Swap by swap: a nanobody against an Enterococcus LysM domain protein

The target is a LysM domain protein from Enterococcus: MAKEKKASSKEENKKELSKTTQKTIHTVSEGETASEIATRYHMSLRKLLDLNELESSNQVTEGIRLLVE

The starting nanobody, numbered sequentially along its chain, is: QVQLVESGGGLVQAGGSLRLSCAASGSTVSDMSMGWYRQAPGKQRELVAAIIAYDLERYGDFVKGRFTISRGNAKNTVYLQMNSLSVEDTAVYYCAARDDDSGSRRYRYWGQGTQVTVSS

Predicted complex (target, then binder):
Amino acid sequence: MAKEKKASSKEENKKELSKTTQKTIHTVSEGETASEIATRYHMSLRKLLDLNELESSNQVTEGIRLLVE
Amino acid sequence: QVQLVESGGGLVQAGGSLRLSCAASGSTVSDMSMGWYRQAPGKQRELVAAIIAYDLERYGDFVKGRFTISRGNAKNTVYLQMNSLSVEDTAVYYCAARDDDSGSRRYRYWGQGTQVTVSS
């Protein structure tokens, strides 16, 4: 007896919507500031720093690889 | 439920080295950021080192290249290699883990801490 195709209509409305938070890497370019990067990725500066375990924007220097959302 | 257990602390002379270990157990922590924090009496807890997504490493400014964080062969263990220790490094060192999606550096899981004492 075949199982009905009562697929996944039950779970779909839940937590998939809760953002597929994909984190990627942004390599800091010469002269680029933490504030500019935060703005580009629609993040607050504080969130950008906290996501990256950085204490201040001074640690955001050319060549550093930052997690961004 | 995640448990974190630090080891490797102790007494060391200035200029010496120590290697701290943090073994994690419990539910999967592979997607979590893990780090080392320290606190000396009367001072605020401060970041020593963290390893976050993509194994990116972060260090507190006071580290100045003297310490290195790494993951062990099993991804549920992190290490802190501490070189060129000075008296100012004397503190209790805590291992911690957090979700990457927090809006702050609020760690959910903490070890009991291991004492590091640097004598001159």

All structures and binding effects here are computed rather than measured, and may be mistaken.

Round 1 tries R98H/S104F in the binder's CDR3. R98 hydrogen-bonds to the target backbone at D50 and L51 and forms a salt bridge with target E53, while S104 grazes target D50. The variant ranks lower. H98 keeps only a hydrogen bond to target E53 and F104 adds little, so arginine's reach and charge are probably missed.

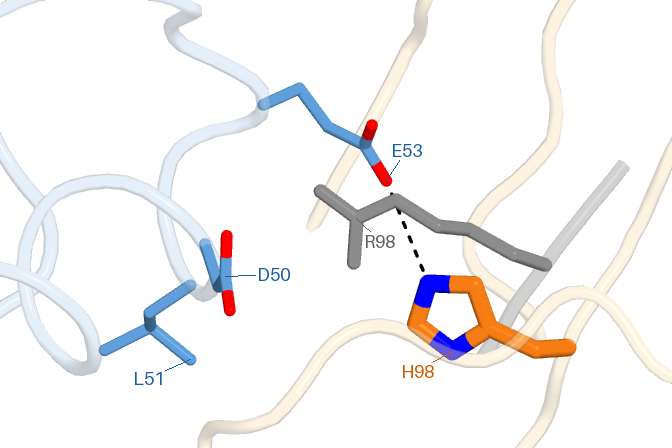
R98H beside target D50, L51 and E53, with the old side chain gray, the new one orange and target residues blue. Only one of the repeated predictions is pictured each time, with dashes for its possible hydrogen bonds; only those that persist from model to model count as bonds in the text.

Round 2 tries Y54R/D100R. Binder Y54, in CDR2, bonds to the target's K23 backbone and rests against its I25 and L67; D100, in CDR3, skims target K23 and L51. This ranks far lower. No reliable pose emerges, though added positive charge near target K23 may be unwelcome.

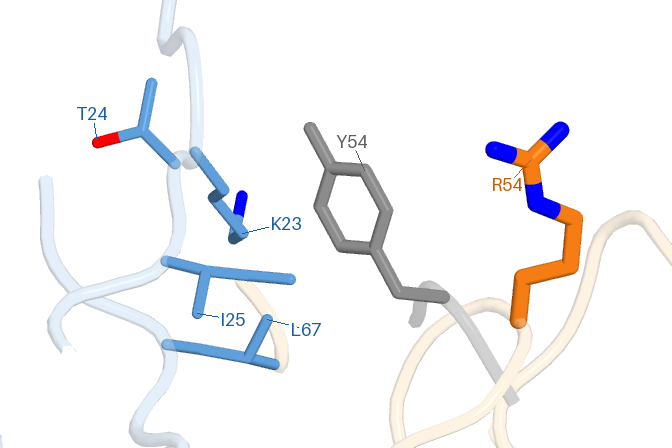
Y54R laid onto the parent's pose, near target K23, I25 and L67.

Round 3 makes G103D/Y107T in CDR3. G103 brushes target D50, and Y107 lies against target E53 and hydrogen-bonds to it. The design ranks higher and becomes the parent. Neither new residue holds a steady contact, but the binder shifts: R108 replaces R105 as a salt-bridge partner of target E53, and the D100 backbone bonds to target K23. The benefit seems indirect.

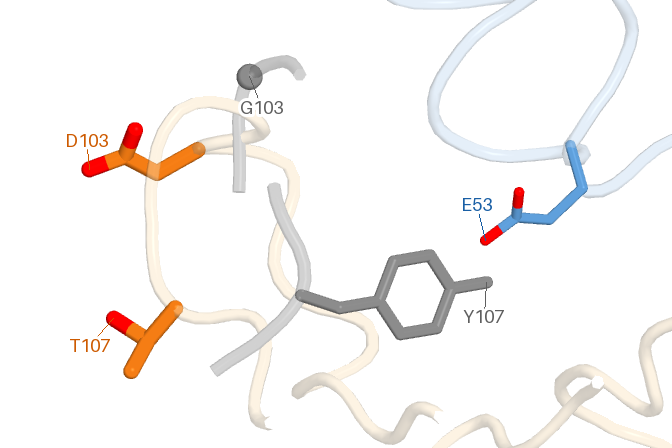
G103D/Y107T with target E53.

Round 4 brings A53Q/R105Y. Binder A53 touches target L67, while R105 now has no stable partner. Ranking higher, this pair is carried forward. In a shifted pose, Q53 still meets target L67, and Y105 nestles among target K23, K47, D50, L51 and E69, hydrogen-bonding to K23 and E69. A ring with a polar tip plausibly suits this mix of hydrocarbon and charge, though the two swaps are not tested apart.

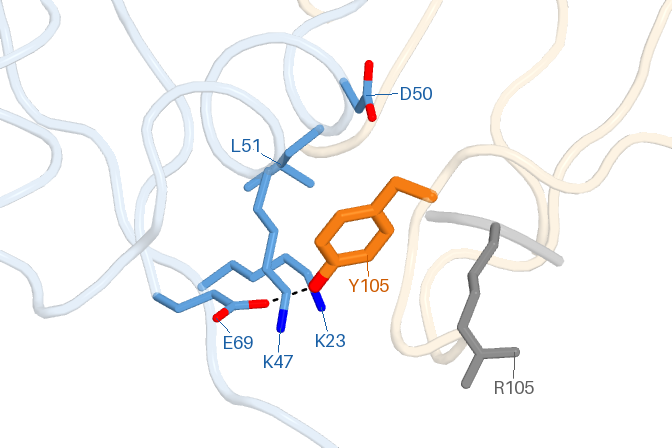
R105Y among target K23, K47, D50, L51 and E69, with the old binder laid onto the new pose.

Round 5 tests Q53F/D101I. Binder Q53 leans on target L67, and D101 grazes target T20 and K23. The result ranks far lower. F53 adds contact with target K23, but the pose moves and binder Y105 loses its packing against target K23 and its hold on target E69, which may outweigh that gain.

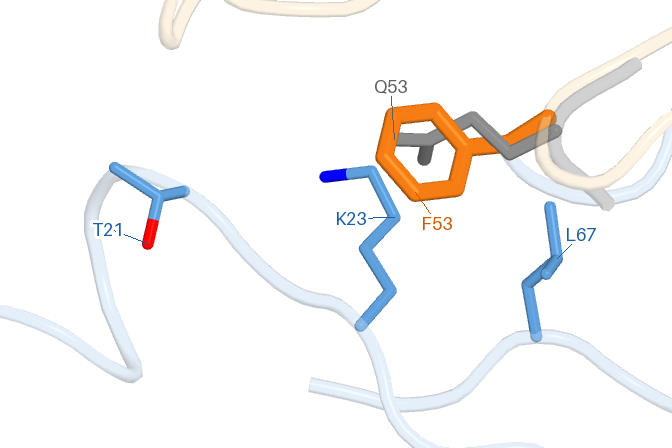
Q53F near target T21, K23 and L67.

Round 6 tries R58I/D100R. R58, in CDR2, hydrogen-bonds to the target's N52 side chain and its backbone at N52 and R65, and touches its E53; the D100 backbone bonds to target K23. The variant ranks far lower and cannot be placed with confidence. Isoleucine's side chain cannot donate hydrogen bonds, a likely cost.

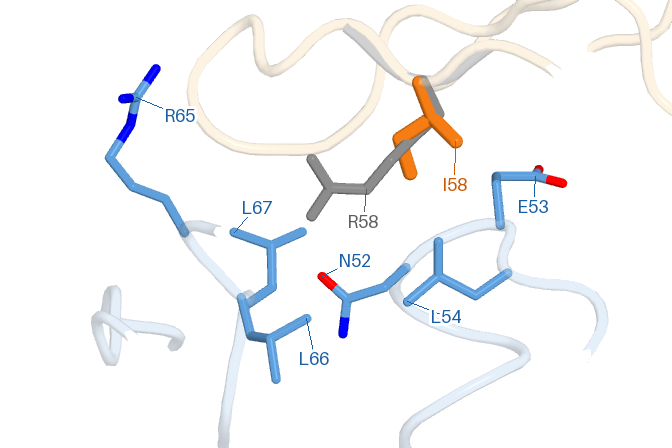
R58I laid onto the parent's pose, near target N52, E53 and R65.

Round 7 makes Y54R/Y105R. Binder Y54 covers target K23, I25 and L67, and Y105 fills the patch around target L51 and E69. This ranks far lower. With no trustworthy pose, we can only infer that flexible cations replace rings poorly beside target K23.

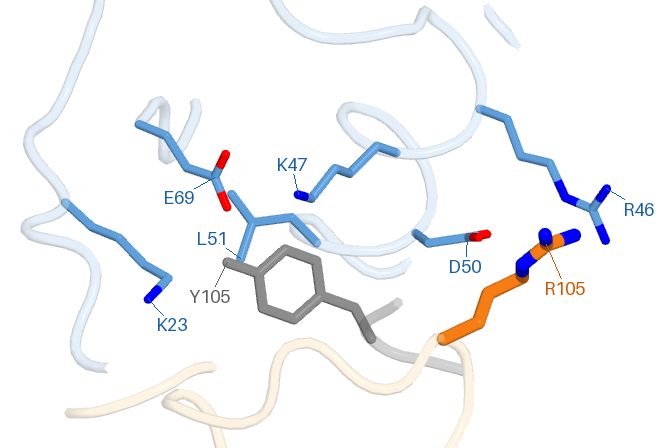
Y105R laid onto the parent's pose, near target K23, D50, L51 and E69.

Round 8 tests Q53Y/L56F in CDR2. Both old residues touch target L67, and L56 also meets target R65. The pair ranks lower. Y53 adds target K23 and L51, and F56 adds target I25, but binder Y54 loses its hold on target K23 and I25. The new rings appear to crowd out their neighbor.

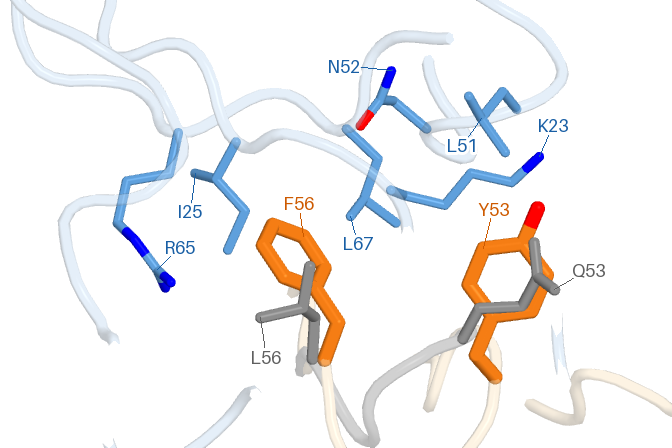
Q53Y/L56F near target K23, I25, R65 and L67, with the old binder laid onto the new pose.

Round 9 brings I52W/D100Q. Binder I52 sits against target N52 and L67, and D100 bonds through its backbone to target K23. The design ranks far lower. Q100 keeps that bond and W52 gains one to the target's L51 backbone, yet the pose shifts and binder A50, Q53 and Y54 each lose packing. Tryptophan is probably too bulky here.

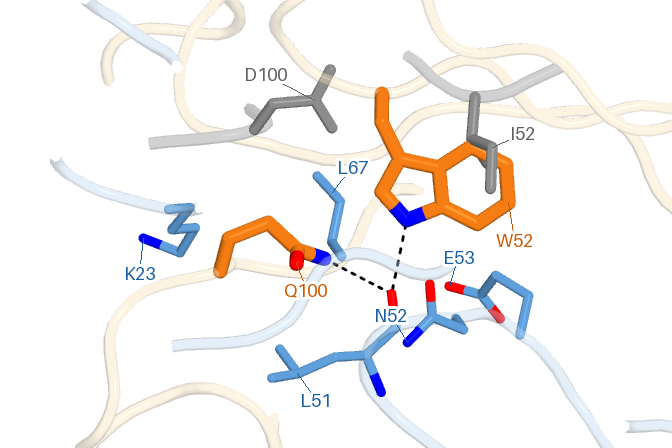
I52W/D100Q with target K23, L51, N52 and L67.

Round 10 tries R58V/R98A. Both binder arginines grip the target backbone, R58 at N52 and R65, and R98 at D50 and L51; R98 also pairs with target E53. Their replacement ranks far lower and yields no dependable pose. Short nonpolar side chains presumably cannot stand in for this polar network.

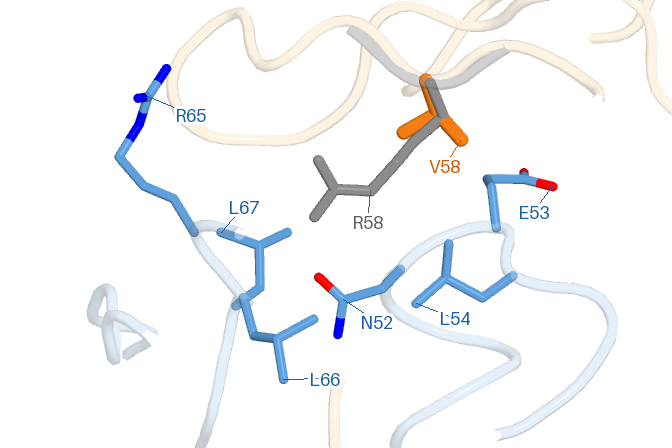
R58V laid onto the parent's pose, near target N52, E53 and R65.

Round 11 makes L56I/S104D. Binder L56 contacts target R65 and L67, while S104 skims target D50. The variant ranks higher and is the new parent. I56 retains only target R65, and D104 stays marginal, so local contacts do not explain the gain. It may come from new hydrogen bonds elsewhere, linking binder Q53 to the target's K23 backbone and binder D101 to target T21.

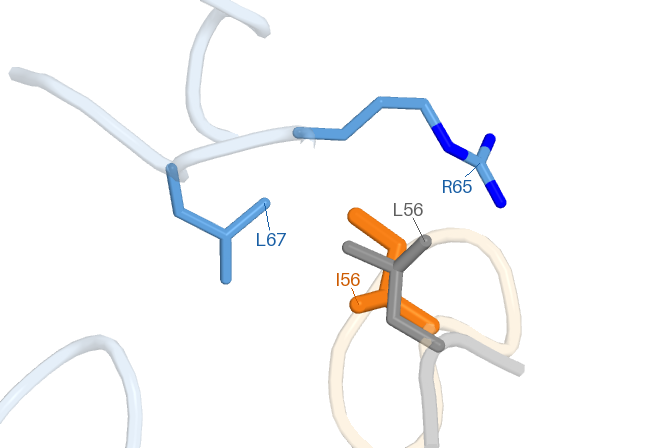
L56I beside target R65 and L67.

Round 12 tests D101R/Y105R. Binder D101 bonds to the side chain and backbone of target T21; Y105 lies against target K23, K47, D50 and L51 and bonds to E69. This ranks far lower. R101 touches target S18 instead, and R105 finds no lasting partner, so two useful CDR3 footholds seem to be lost.

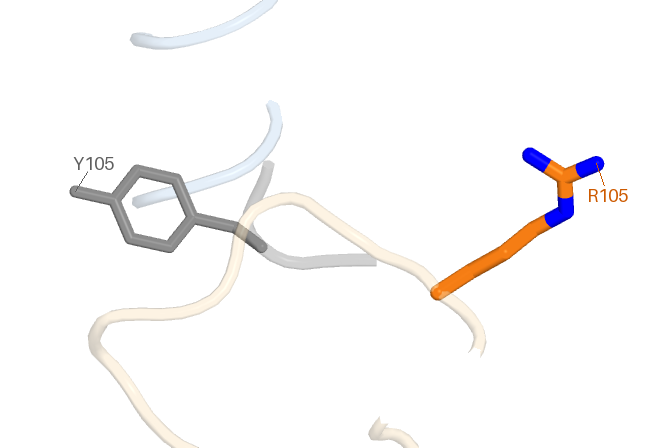
Y105R with the old binder laid onto the new pose and no target residue close enough to draw.

Round 13 tries Q53E/Y105R. Binder Q53 bonds to the target backbone at T21 and K23, and Y105 occupies the patch around target L51. The pair ranks far lower. Binder E53 and D103 form salt bridges with target K23 and K47, respectively, but position 53 loses its backbone bonds and R105 is disengaged. Charge pairing apparently cannot repay those losses.

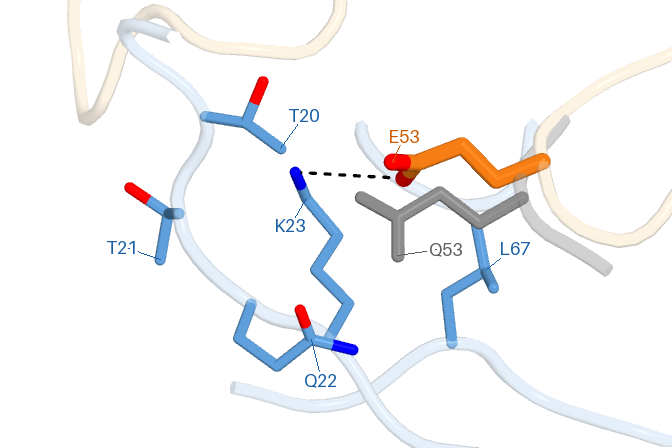
Q53E near target T21, K23 and L67.

Round 14 brings Y54W/I56L. Binder Y54 bonds to the target's K23 backbone and covers its I25 and L67, while I56 touches target R65. The design ranks lower. W54 keeps the bond and target I25, while contact with target L67 passes to L56. So small a change in contacts leaves the cause unclear.

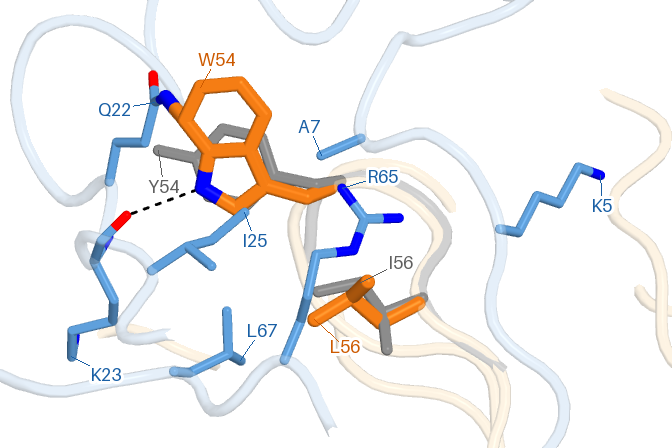
Y54W/I56L near target K23, I25, R65 and L67, with the old binder laid onto the new pose.

Round 15 makes I56M/R58Y. Binder I56 rests on target R65, and R58 hydrogen-bonds to target N52 and the R65 backbone. The variant ranks far lower, with no reliable placement. As in the other swaps of R58, losing arginine's hydrogen-bond donors is a plausible cause, though not an isolated one.

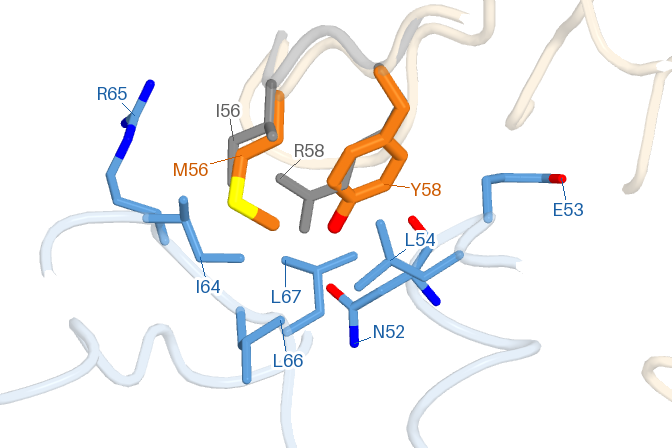
I56M/R58Y laid onto the parent's pose, near target N52, R65 and L67.

Round 16 tests Y54R/Y105F. Binder Y54 engages target K23, I25 and L67, and Y105 spans its patch to bond with target E69. This ranks far lower. R54 holds nothing steadily, and F105 keeps only target K47 and D50. The tyrosine hydroxyl may help seat the ring at 105, but Y54R could also account for the drop.

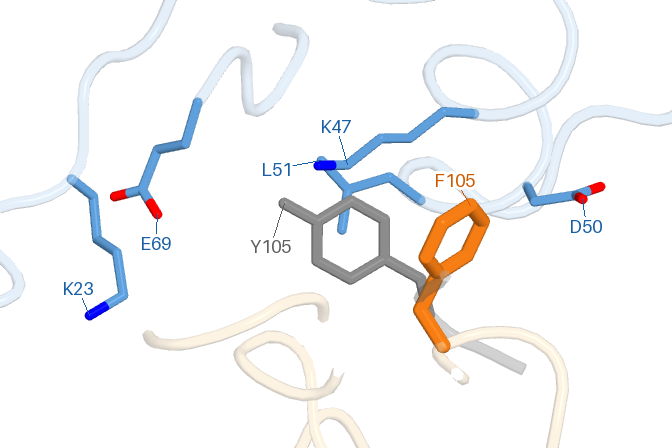
Y105F among target K23, K47, D50, L51 and E69.

Round 17 tries D100N/D104G. The binder's D100 backbone bonds to target K23, and D104 brushes target D50. The variant ranks about level with the parent, which is kept. Binder N100 and D31 gain bonds to target T20, while Q53 loses its bond to target K23 and contact with target L67. G104 makes no steady contact, and gains and losses seem to cancel.

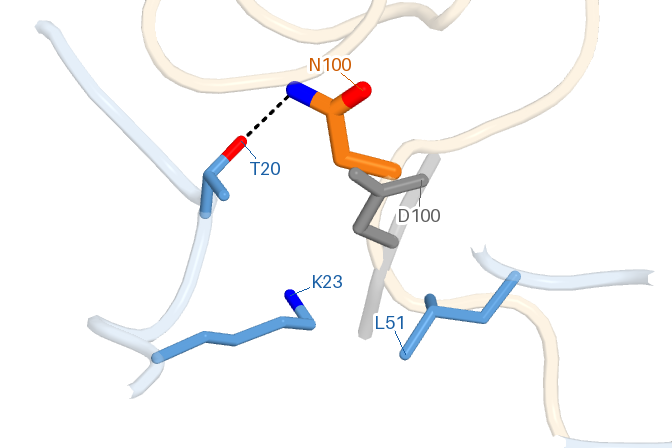
D100N near target T20, K23 and L51.

Round 18 brings I52N/R106Y. Binder I52 contacts target N52 and L67; R106 forms a salt bridge with target D50, although close to the positive target R46. The result ranks far lower. The pose moves, the new asparagine scarcely reaches target L67, and Y106 touches target D50 without pairing charges. Lost hydrophobic packing and the lost bridge may both matter.

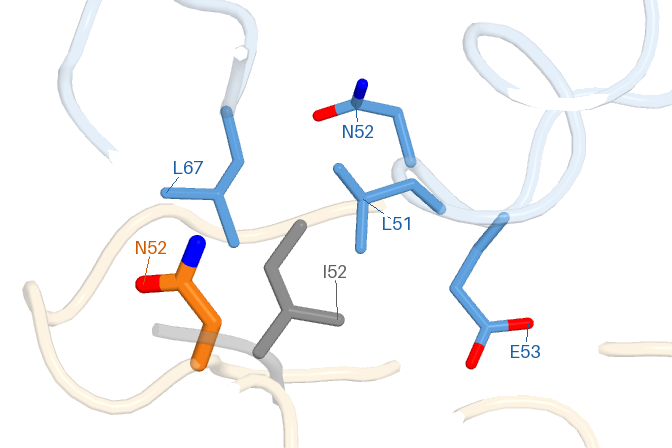
Binder swap I52N near target L51, N52, E53 and L67.

Round 19 makes Q53V/D101Y. Both old residues hydrogen-bond to target T21, and Q53 also to the target's K23 backbone. The design ranks far lower. V53 merely touches target L67 and Y101 target S18, while a shifted pose pulls binder Y105 off target K23, L51 and E69. The lost bonds probably helped position the binder.

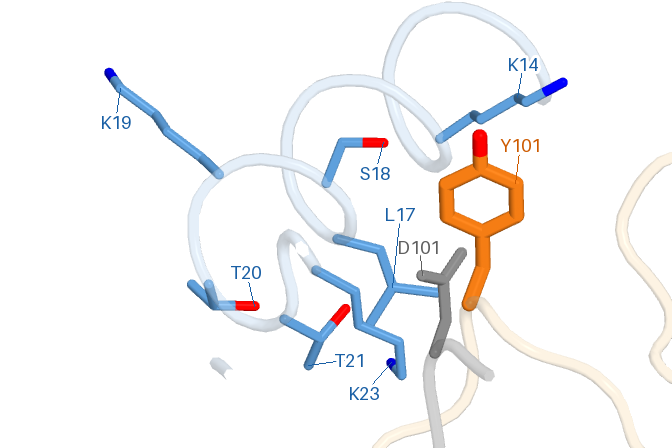
D101Y near target S18, T20, T21 and K23.

The best design comes from round 11, carries A53Q/L56I/G103D/S104D/R105Y/Y107T, and ranks far higher than the start: QVQLVESGGGLVQAGGSLRLSCAASGSTVSDMSMGWYRQAPGKQRELVAAIIQYDIERYGDFVKGRFTISRGNAKNTVYLQMNSLSVEDTAVYYCAARDDDSDDYRTRYWGQGTQVTVSS

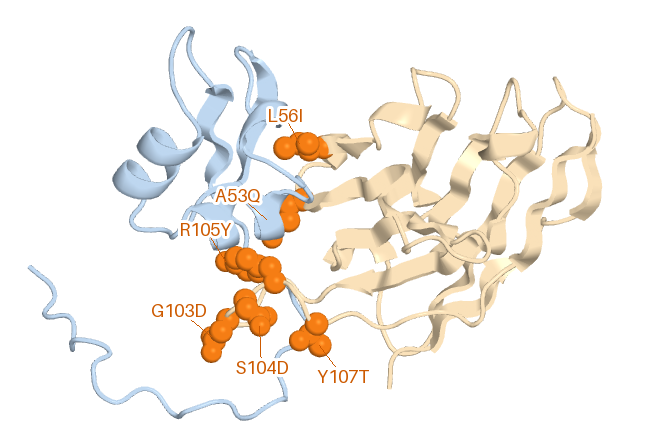
The whole final complex, with the target pale blue, the binder pale orange and side chains that differ from the start as orange spheres.

Against this target, the predictions favor a binder that hydrogen-bonds to exposed backbone. Arginines at binder positions 58 and 98 serve the target's D50 to N52 stretch and R65, while glutamine at 53 and aspartate at 101 hold its T21 to K23 loop. Binder R98 and R108 complement target E53, and R106 pairs with target D50.

For packing, the predictions favor isoleucines at binder positions 52 and 56 and tyrosine at 54, over target I25, R65 and L67, plus tyrosine at 105, reaching from target L51 to E69. They disfavor designs that trade either tyrosine for arginine, replace binder R58 or R98, or crowd CDR2 with larger rings, and new contacts seldom pay when they displace existing ones. Since every round changes two residues, each single-position preference remains an inference.